# Designing a minibinder against an archaeal acetyltransferase

The target is ribosomal-protein-alanine N-acetyltransferase from Archaea.

Target sequence: MRRIKIESASTTDLQILYKIERECFSSEAFSIEELSFLIRNPNSISLMAKIGKEIAGFIIGLVYNRESEKIGHILTLDVAKKYRRKGVAMELMKKLEEKFREKKVEECFLEVRIDNEAAKSLYRKLGYREITCLKDYYGSGVHGIRLKKVLI

Starting binder sequence: NWILDALGIYLPDDIAAAVVDYARDEELEIEGIYDVLKERYNYYAENGGVSEETLEKLKDVLILIRVLRPR

Here is the predicted structure of the unmutated complex.
């Protein structure tokens, strides 16, 4: 099994990350300008997974304060179709959580479609819990759910 | 809401407070907040009235709101 290596993303990776983003999100994909903003933003953490020389996926989290609490929020988790079901998402999540802890992030939040069983299974294995239903957010009967994990 | 809290990180304090207060007073949803800020950005970009630094920060907030929406 080839080793998954997690690295910081930079603007030199932008075109490849955008291709993966388009593959994962189609019309809802971040624009190249939005990805560039996130990669350069000092309050974002952008990580990519490599298998060999290929970028297999990436993750972007945002760090911000809420009252007296430091919050991590996962904005996107992308795995290229070719590399799915090989542990890439799990490794990206684990590394981002490590980076969040280094920055003293106390809680981590994300949202997911209620019908995305693979992502829900992944987050449950990592210890995330459902805290809010976003009723009909993705369409009639297609709810979003907000998940939370306490990191420290 | 957490989007309003995140806006405070990226804007000068006086502008962030004004946006947050306005959004709360009008009970705006995120799309309404985006529309108001976009209108203000376009107005200032066309007519002046704020520094270039403030205009750049307002642009960054518009991008931030778009990327914070759950997908």

All structures and outcomes here are computed predictions, plausible but not checked by measurement.

## The fourth helix and the tail

Binder Ile63, in helix 4, rests against target Glu33, Glu34 and Phe37. At the binder's tail, Arg71 forms a salt bridge with target Glu21, lies against Phe25 and Phe30, and hydrogen-bonds to Thr76 and the Glu28 backbone. Is it true that I63M with R71V would impair recognition of the target?

Yes, predicted recognition is impaired, so the starting design remains the reference, the design to beat. Met63 keeps target Glu34 and Phe37, but Val71 meets only Tyr137, and binder Pro70 loses its contacts. Losing arginine's charge and reach is the likely cause, though neither substitution is tested alone.

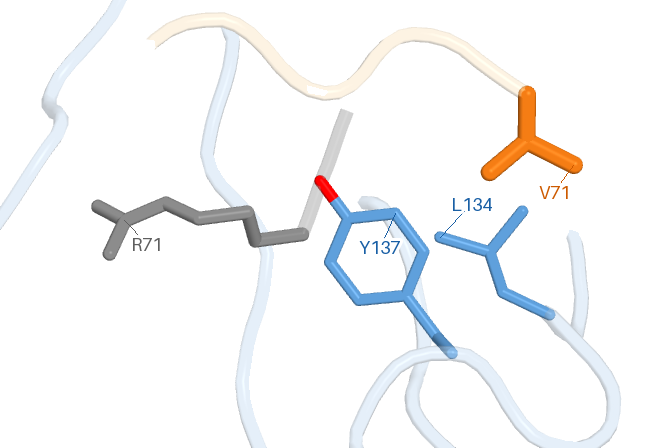
R71V near target Leu134 and Tyr137, with the old binder laid onto the new pose (old side chain gray, new orange, target residues blue). Each close-up shows one of several predicted models, with close polar atoms joined by dashes; the description keeps to bonds found in a majority of the models.

In helix 4, binder Leu64 only grazes target Phe37 and Leu62, while binder Val67 sits against target Phe30, Glu34 and Leu38. Where does a candidate with L64F and V67T stand relative to the reference?

Far ahead in predicted binding, and it becomes the reference. Phe64 settles against target Phe37 and Leu62, and Thr67 keeps valine's partners. Binder Asp5, Leu68 and Arg69 gain contacts with target Tyr64, Leu75 and the Glu28 backbone respectively, although binder Pro70 loses some. The aromatic ring plausibly fills space that leucine leaves open, but threonine may contribute too.

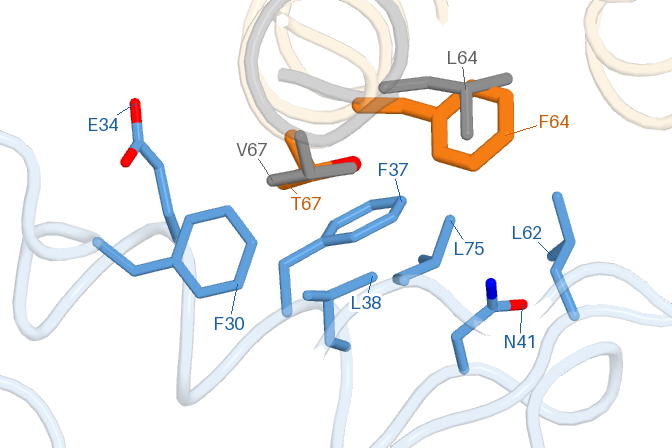
V67T and L64F among target Phe30, Glu34, Phe37, Leu38, Asn41, Leu62 and Leu75.

## The two ends of the binder

Binder Trp2, in helix 1, lies against target Tyr64, His73 and Leu75, and binder Thr67 against target Phe30, Glu34 and Leu38. Would a candidate with W2E and T67V bind better or worse than the reference?

Far worse, by prediction. Glu2 trades tryptophan's packing for a salt bridge with target Arg66, and the contacts just gained by binder Asp5, Leu68 and Arg69 disappear. Val67 keeps the same neighbors, which points toward the missing ring without proving it.

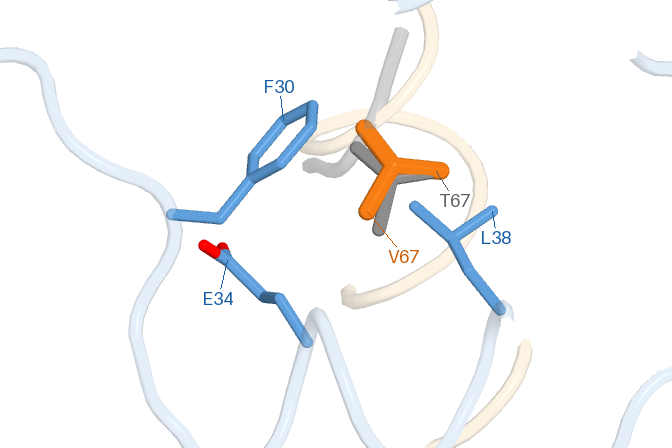
T67V beside target Phe30, Glu34 and Leu38.

Binder Pro70 rests on target Tyr137 and Tyr138, while binder Arg71 engages target Glu21, Phe25, Phe30 and Thr76. Does P70W with R71N reduce affinity for the target?

Yes, predicted affinity falls sharply, and the candidate cannot be placed reliably on the target. Tryptophan may be too bulky for proline's place, and asparagine is short and uncharged, but there are no new contacts to support either idea.

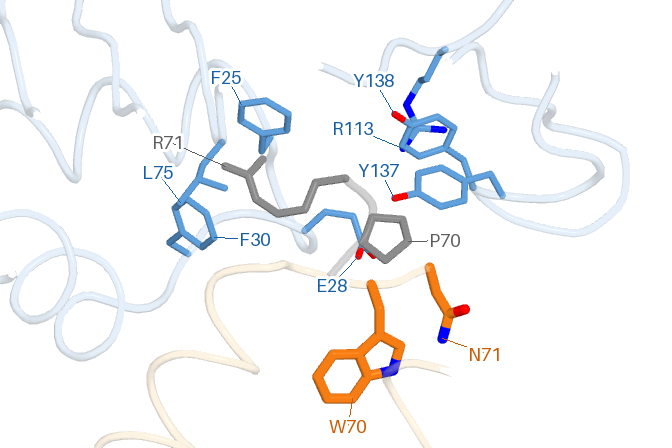
R71N and P70W laid onto the earlier design's pose, near target Phe25, Phe30, Tyr137 and Tyr138.

Binder Trp2 covers target Tyr64, His73 and Leu75, whereas binder Asp25, in helix 2, has no lasting contact. Is it true that W2R with D25E would impair recognition?

It is: modelled recognition suffers greatly. Arg2 finds no stable partner, and Glu25 only brushes target Arg66. Binder Ala6, Leu68 and Arg69 lose packing, despite a salt bridge gained between binder Lys59 and target Glu33. A flexible, charged side chain seems a poor replacement for tryptophan's broad ring.

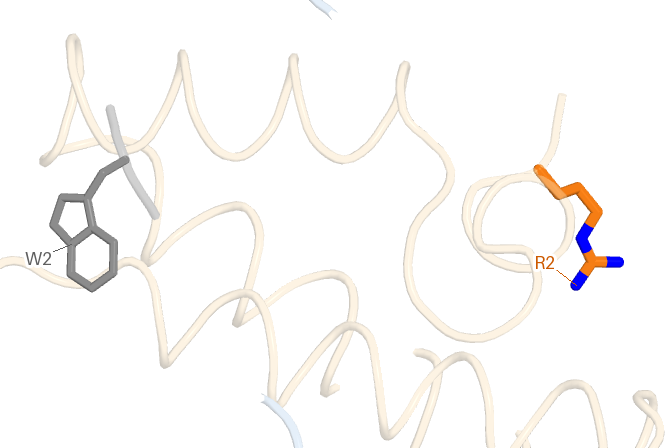
W2R, with the old binder laid onto the new pose and no target residue near enough to draw.

Binder Trp2 lies on target Tyr64, His73 and Leu75, and binder Phe64 on target Phe37 and Leu62. Where do W2M and F64L together leave a candidate relative to the reference?

Far behind in computed binding. Met2 keeps target Tyr64 and His73 but misses Leu75, and binder Leu64 reaches only target Phe37. Binder Ala6, Ile9 and Arg69 also lose contacts. Both replacements are hydrophobic, which suggests that size and shape matter as well at one or both positions.

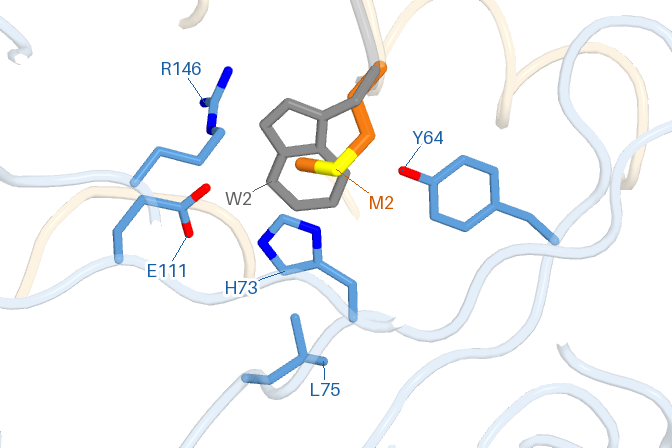
W2M with target Tyr64, His73, Leu75, Glu111 and Arg146.

Binder Tyr10, in helix 1, hydrogen-bonds to target Asn41, and binder Pro70 leans on target Tyr137 and Tyr138. Would the candidate carrying Y10R and P70L bind the target better or worse than the reference?

Much worse, in the prediction, with no dependable bound arrangement. Arginine may not reproduce tyrosine's geometry, and leucine lacks the ring that restrains proline's backbone. Either could be responsible.

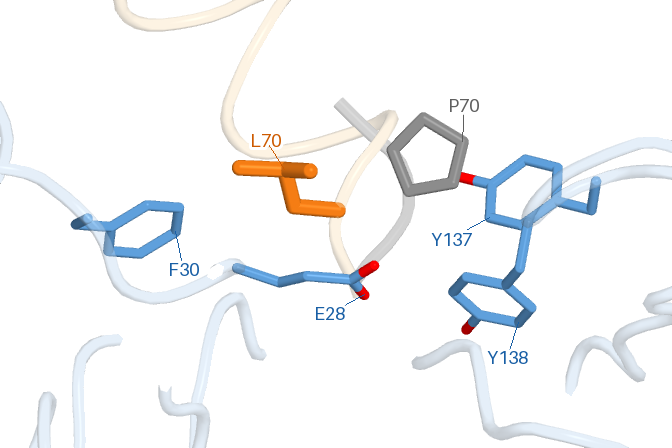
P70L near target Glu28, Phe30, Tyr137 and Tyr138.

Within helix 1, binder Trp2 touches target Tyr64, His73 and Leu75, and binder Ile9 touches target Asn43 and Tyr64. Does W2M with I9P reduce affinity?

Yes, modelled affinity seems to decrease. Met2 now meets target His73, Phe109 and Arg146, Pro9 makes no lasting contact, and binder Arg69 leaves target Phe30. Both substituted positions lose target Tyr64, a possible cause, but their separate effects are unresolved.

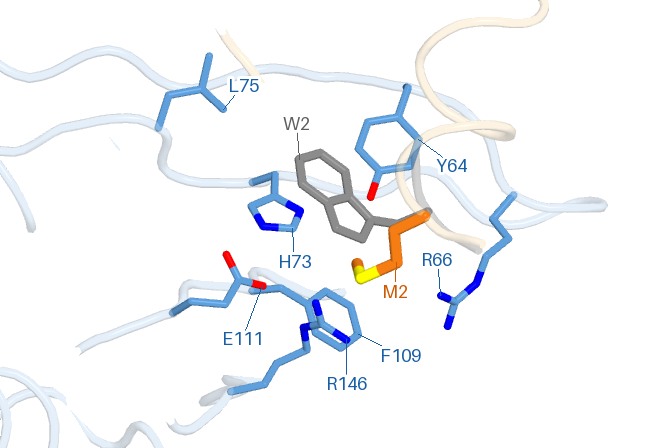
W2M among target Tyr64, Arg66, His73, Leu75, Phe109, Glu111 and Arg146.

Binder Ala6, in helix 1, sits against target Tyr64, and binder Arg71 reaches target Glu21, Phe25, Phe30 and Thr76. Is it true that A6I with R71L would impair recognition?

True, and the predicted loss is large. No trustworthy complex emerges. Branched isoleucine may crowd target Tyr64, while leucine can supply neither the salt bridge nor the hydrogen bond of arginine.

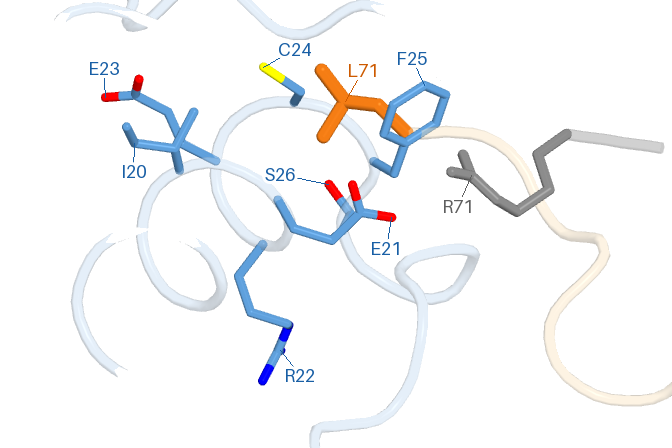
R71L laid onto the earlier design's pose, beside target residues Ile20 through Ser26.

Binder Phe64 presses on target Phe37 and Leu62, and binder Arg71 pairs with target Glu21 beside Phe25, Phe30 and Thr76. Where does a candidate with F64V and R71H stand?

Far behind the reference in expected binding, with its placement uncertain. Valine is probably too small to span phenylalanine's patch. Histidine is shorter than arginine and mostly neutral, so it is unlikely to pair as well with the target's glutamate.

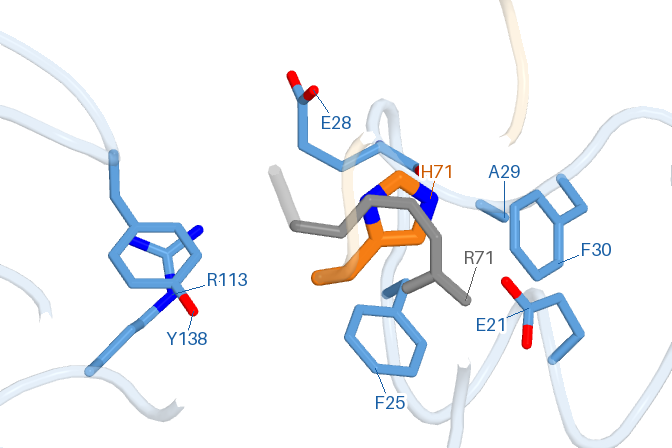
R71H laid onto the earlier design's pose, near target Glu21, Phe25, Glu28 and Phe30.

## Behind the contact surface

Binder Val20, in helix 2, and binder Asp35, in helix 3, have no consistent contact with the target. Would a candidate with V20L and D35E bind better or worse?

Better, by prediction, and both substitutions enter the reference. Neither new residue engages the target, and binder Arg69 loses its packing against target Phe30, so the contacts do not explain the gain. Leucine and glutamate generally favor helices more than valine and aspartate do, which might steady the fold.

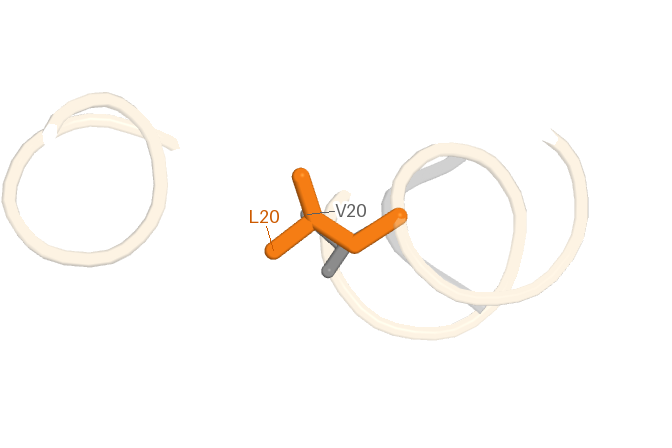
V20L, with no target residue close enough to draw.

Binder Pro12, in the loop after helix 1, and binder Glu26, in helix 2, also lack regular target partners. Does P12S with E26Q reduce affinity?

Yes, computed affinity seems to decrease. Ser12 and Gln26 gain no partners, and binder Tyr10 loses packing against target Asn41. A looser loop could shift helix 1, though that is conjecture.

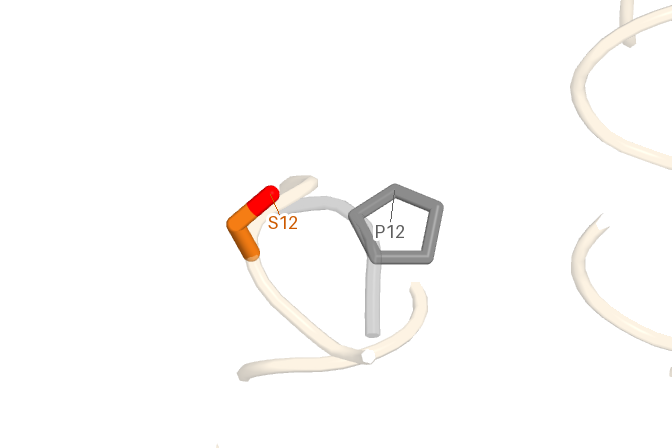
P12S, with no target residue within drawing range.

## The first and fourth helices

Binder Asp5 lies against target Tyr64 and Arg66. Binder Tyr10 touches target Asn41 and Asn43, hydrogen-bonding to the former. Is it true that D5N with Y10F would impair recognition?

Yes, predicted recognition is severely impaired. Asn5 keeps only target Tyr64, and Phe10 keeps only packing against target Asn41. Removing a negative charge near an arginine and a hydrogen-bonding hydroxyl could each be costly, even though the shapes hardly change.

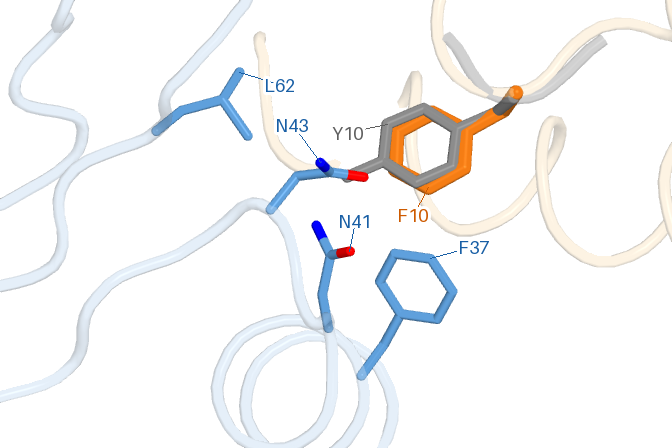
Y10F with target Phe37, Asn41, Asn43 and Leu62.

In the current reference, binder Trp2 rests on target Tyr64 and His73, while binder Leu20 has no stable target contact. Where does a candidate with W2E and L20I stand?

Far behind in modelled binding. Glu2 touches target Tyr64 and forms a salt bridge with target Arg66, but binder Asp5 and Ala6 lose their packing there. Ile20 gains no contact. Again, a charge pair seems unable to replace the support that tryptophan gives helix 1.

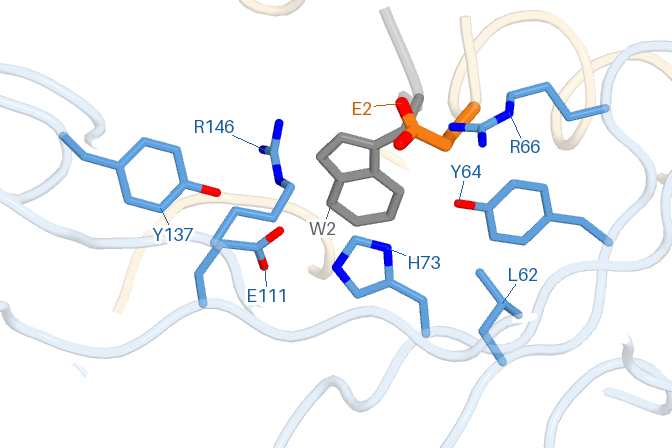
W2E among target residues including Leu62, Tyr64, Arg66 and His73.

Binder Tyr10 hydrogen-bonds to target Asn41 and touches Asn43, while binder Phe64 spans target Phe37 and Leu62. Would a candidate with Y10F and F64L bind the target better or worse than the reference?

Worse, in the prediction. Phe10 lies against target Asn41, Asn43 and Leu62 without a hydrogen bond, and binder Leu64 retains only target Phe37. The added packing at position 10 apparently cannot offset the missing hydroxyl, the smaller side chain at 64, or both.

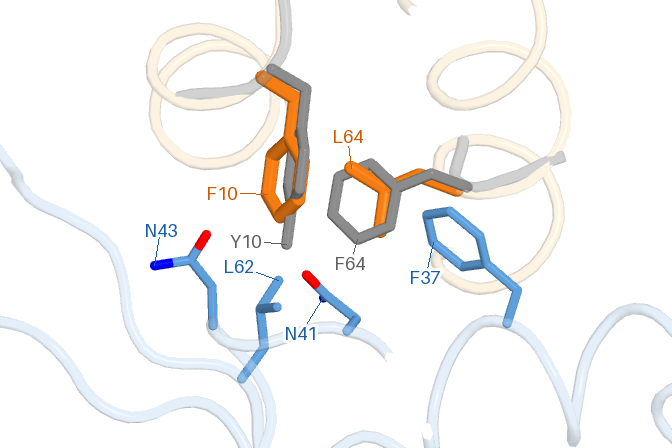
Y10F and F64L beside target Phe37, Asn41, Asn43 and Leu62.

Binder Asp5 contacts target Tyr64 and Arg66, and binder Thr67 nestles among target Phe30, Glu34 and Leu38. Does D5E with T67R reduce affinity?

Yes, expected affinity drops steeply, and no reliable pose is found. A site that accommodates valine or threonine may lack room for arginine, despite the nearby glutamate. The longer acid at position 5 may also contribute.

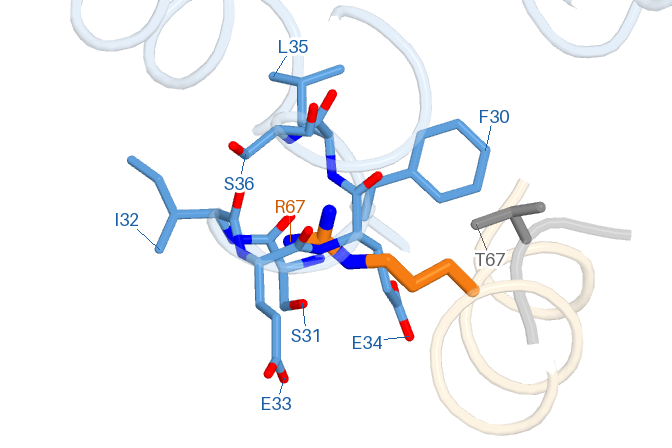
T67R laid onto the earlier design's pose, along target residues Phe30 through Ser36.

Binder Ala6 meets target Tyr64, and binder Leu68, at the end of helix 4, meets target Leu75. Is it true that A6K with L68E would impair recognition?

True, computed recognition is greatly weakened, and the binder's position becomes uncertain. Both substitutions put charges where nonpolar side chains pack, and stripping water from those charges is probably costly.

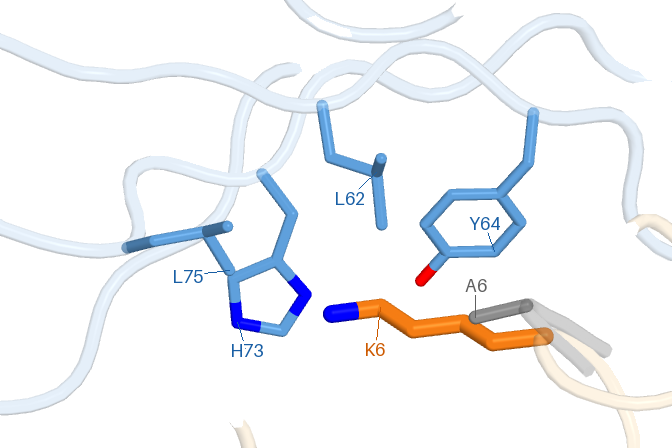
A6K near target Leu62, Tyr64, His73 and Leu75.

The binder's own Arg66 forms a salt bridge with target Glu34, and binder Leu68 touches target Leu75. Where do R66P and L68D leave a candidate relative to the reference?

Far behind in predicted binding, without a credible bound structure. Proline cannot make the salt bridge and may distort helix 4, while aspartate is a poor partner for leucine. Either could account for the loss.

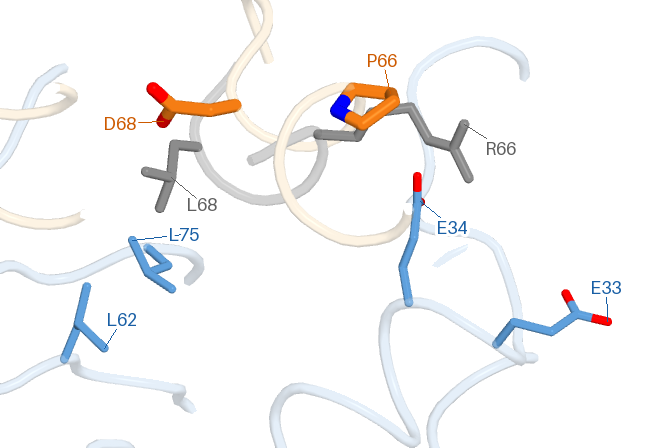
L68D and R66P with target Glu33, Glu34, Leu62 and Leu75.

Binder Ile9 now touches only target Asn43, and binder Asp14, in helix 2, has no persistent contact. Does I9P with D14K reduce affinity?

No, predicted affinity seems to increase, and this candidate becomes the reference. Neither Pro9 nor Lys14 holds onto the target, but binder Tyr10 gains packing against target Phe37. Proline might reshape the end of helix 1, or the charge reversal might help indirectly. Since I9P also appears in a losing candidate with W2M, it cannot be credited alone.

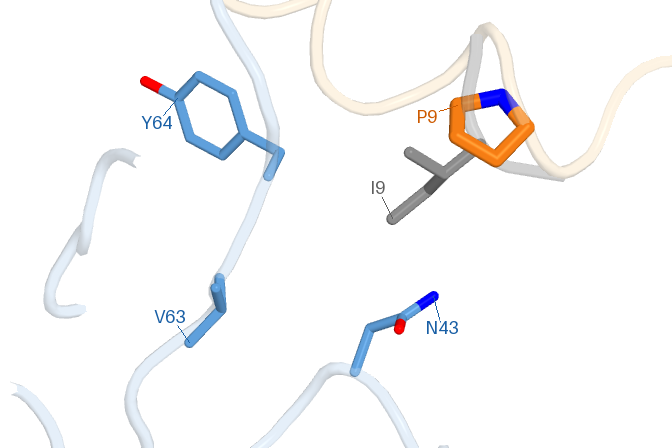
I9P near target Asn43, Val63 and Tyr64.

## The whole interface

The best design carries I9P, D14K, V20L, D35E, L64F and V67T. It is predicted to bind far better than the start, and its interface is modelled with confidence.

Final binder sequence: NWILDALGPYLPDKIAAAVLDYARDEELEIEGIYEVLKERYNYYAENGGVSEETLEKLKDVLIFIRTLRPR

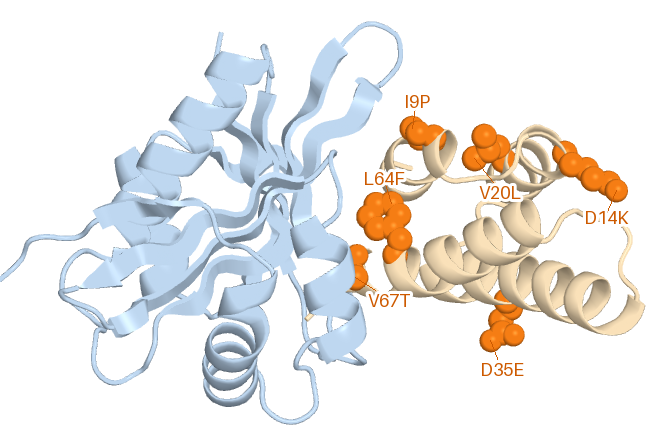
The final complex, with the target pale blue, the binder pale orange and side chains that differ from the start as orange spheres.

Substitutions come in pairs throughout, so preferences at single positions are inferences. On binder helix 4, the predictions favor aromatic Phe64 against target Phe37, Leu38 and Leu62, and compact Thr67 against target Phe30, Glu34 and Leu38. Nonpolar binder Ile63 and Leu68 extend this surface, and binder Arg66 supplies a positive charge for target Glu34.

On helix 1, they favor broad Trp2, acidic Asp5 and small Ala6 around target Tyr64, with binder Tyr10 hydrogen-bonding to target Asn41 and Asn43. In the tail, they favor rigid Pro70 against target Tyr137 and Tyr138, and long, positive Arg71 reaching target Glu21. Binder Arg69, never varied, adds bonds to target Glu34 and the backbone of Glu28 and Ala29.

The predictions disfavor giving up the aromatic rings at binder positions 2 and 64, the hydroxyl at 10 or the arginine at 71. They also argue against bulk at 6, 67 and 70, charge at 6 and 68, and proline at 66. With that contact surface preserved, positions outside it are worth exploring, since they can move predicted binding in either direction.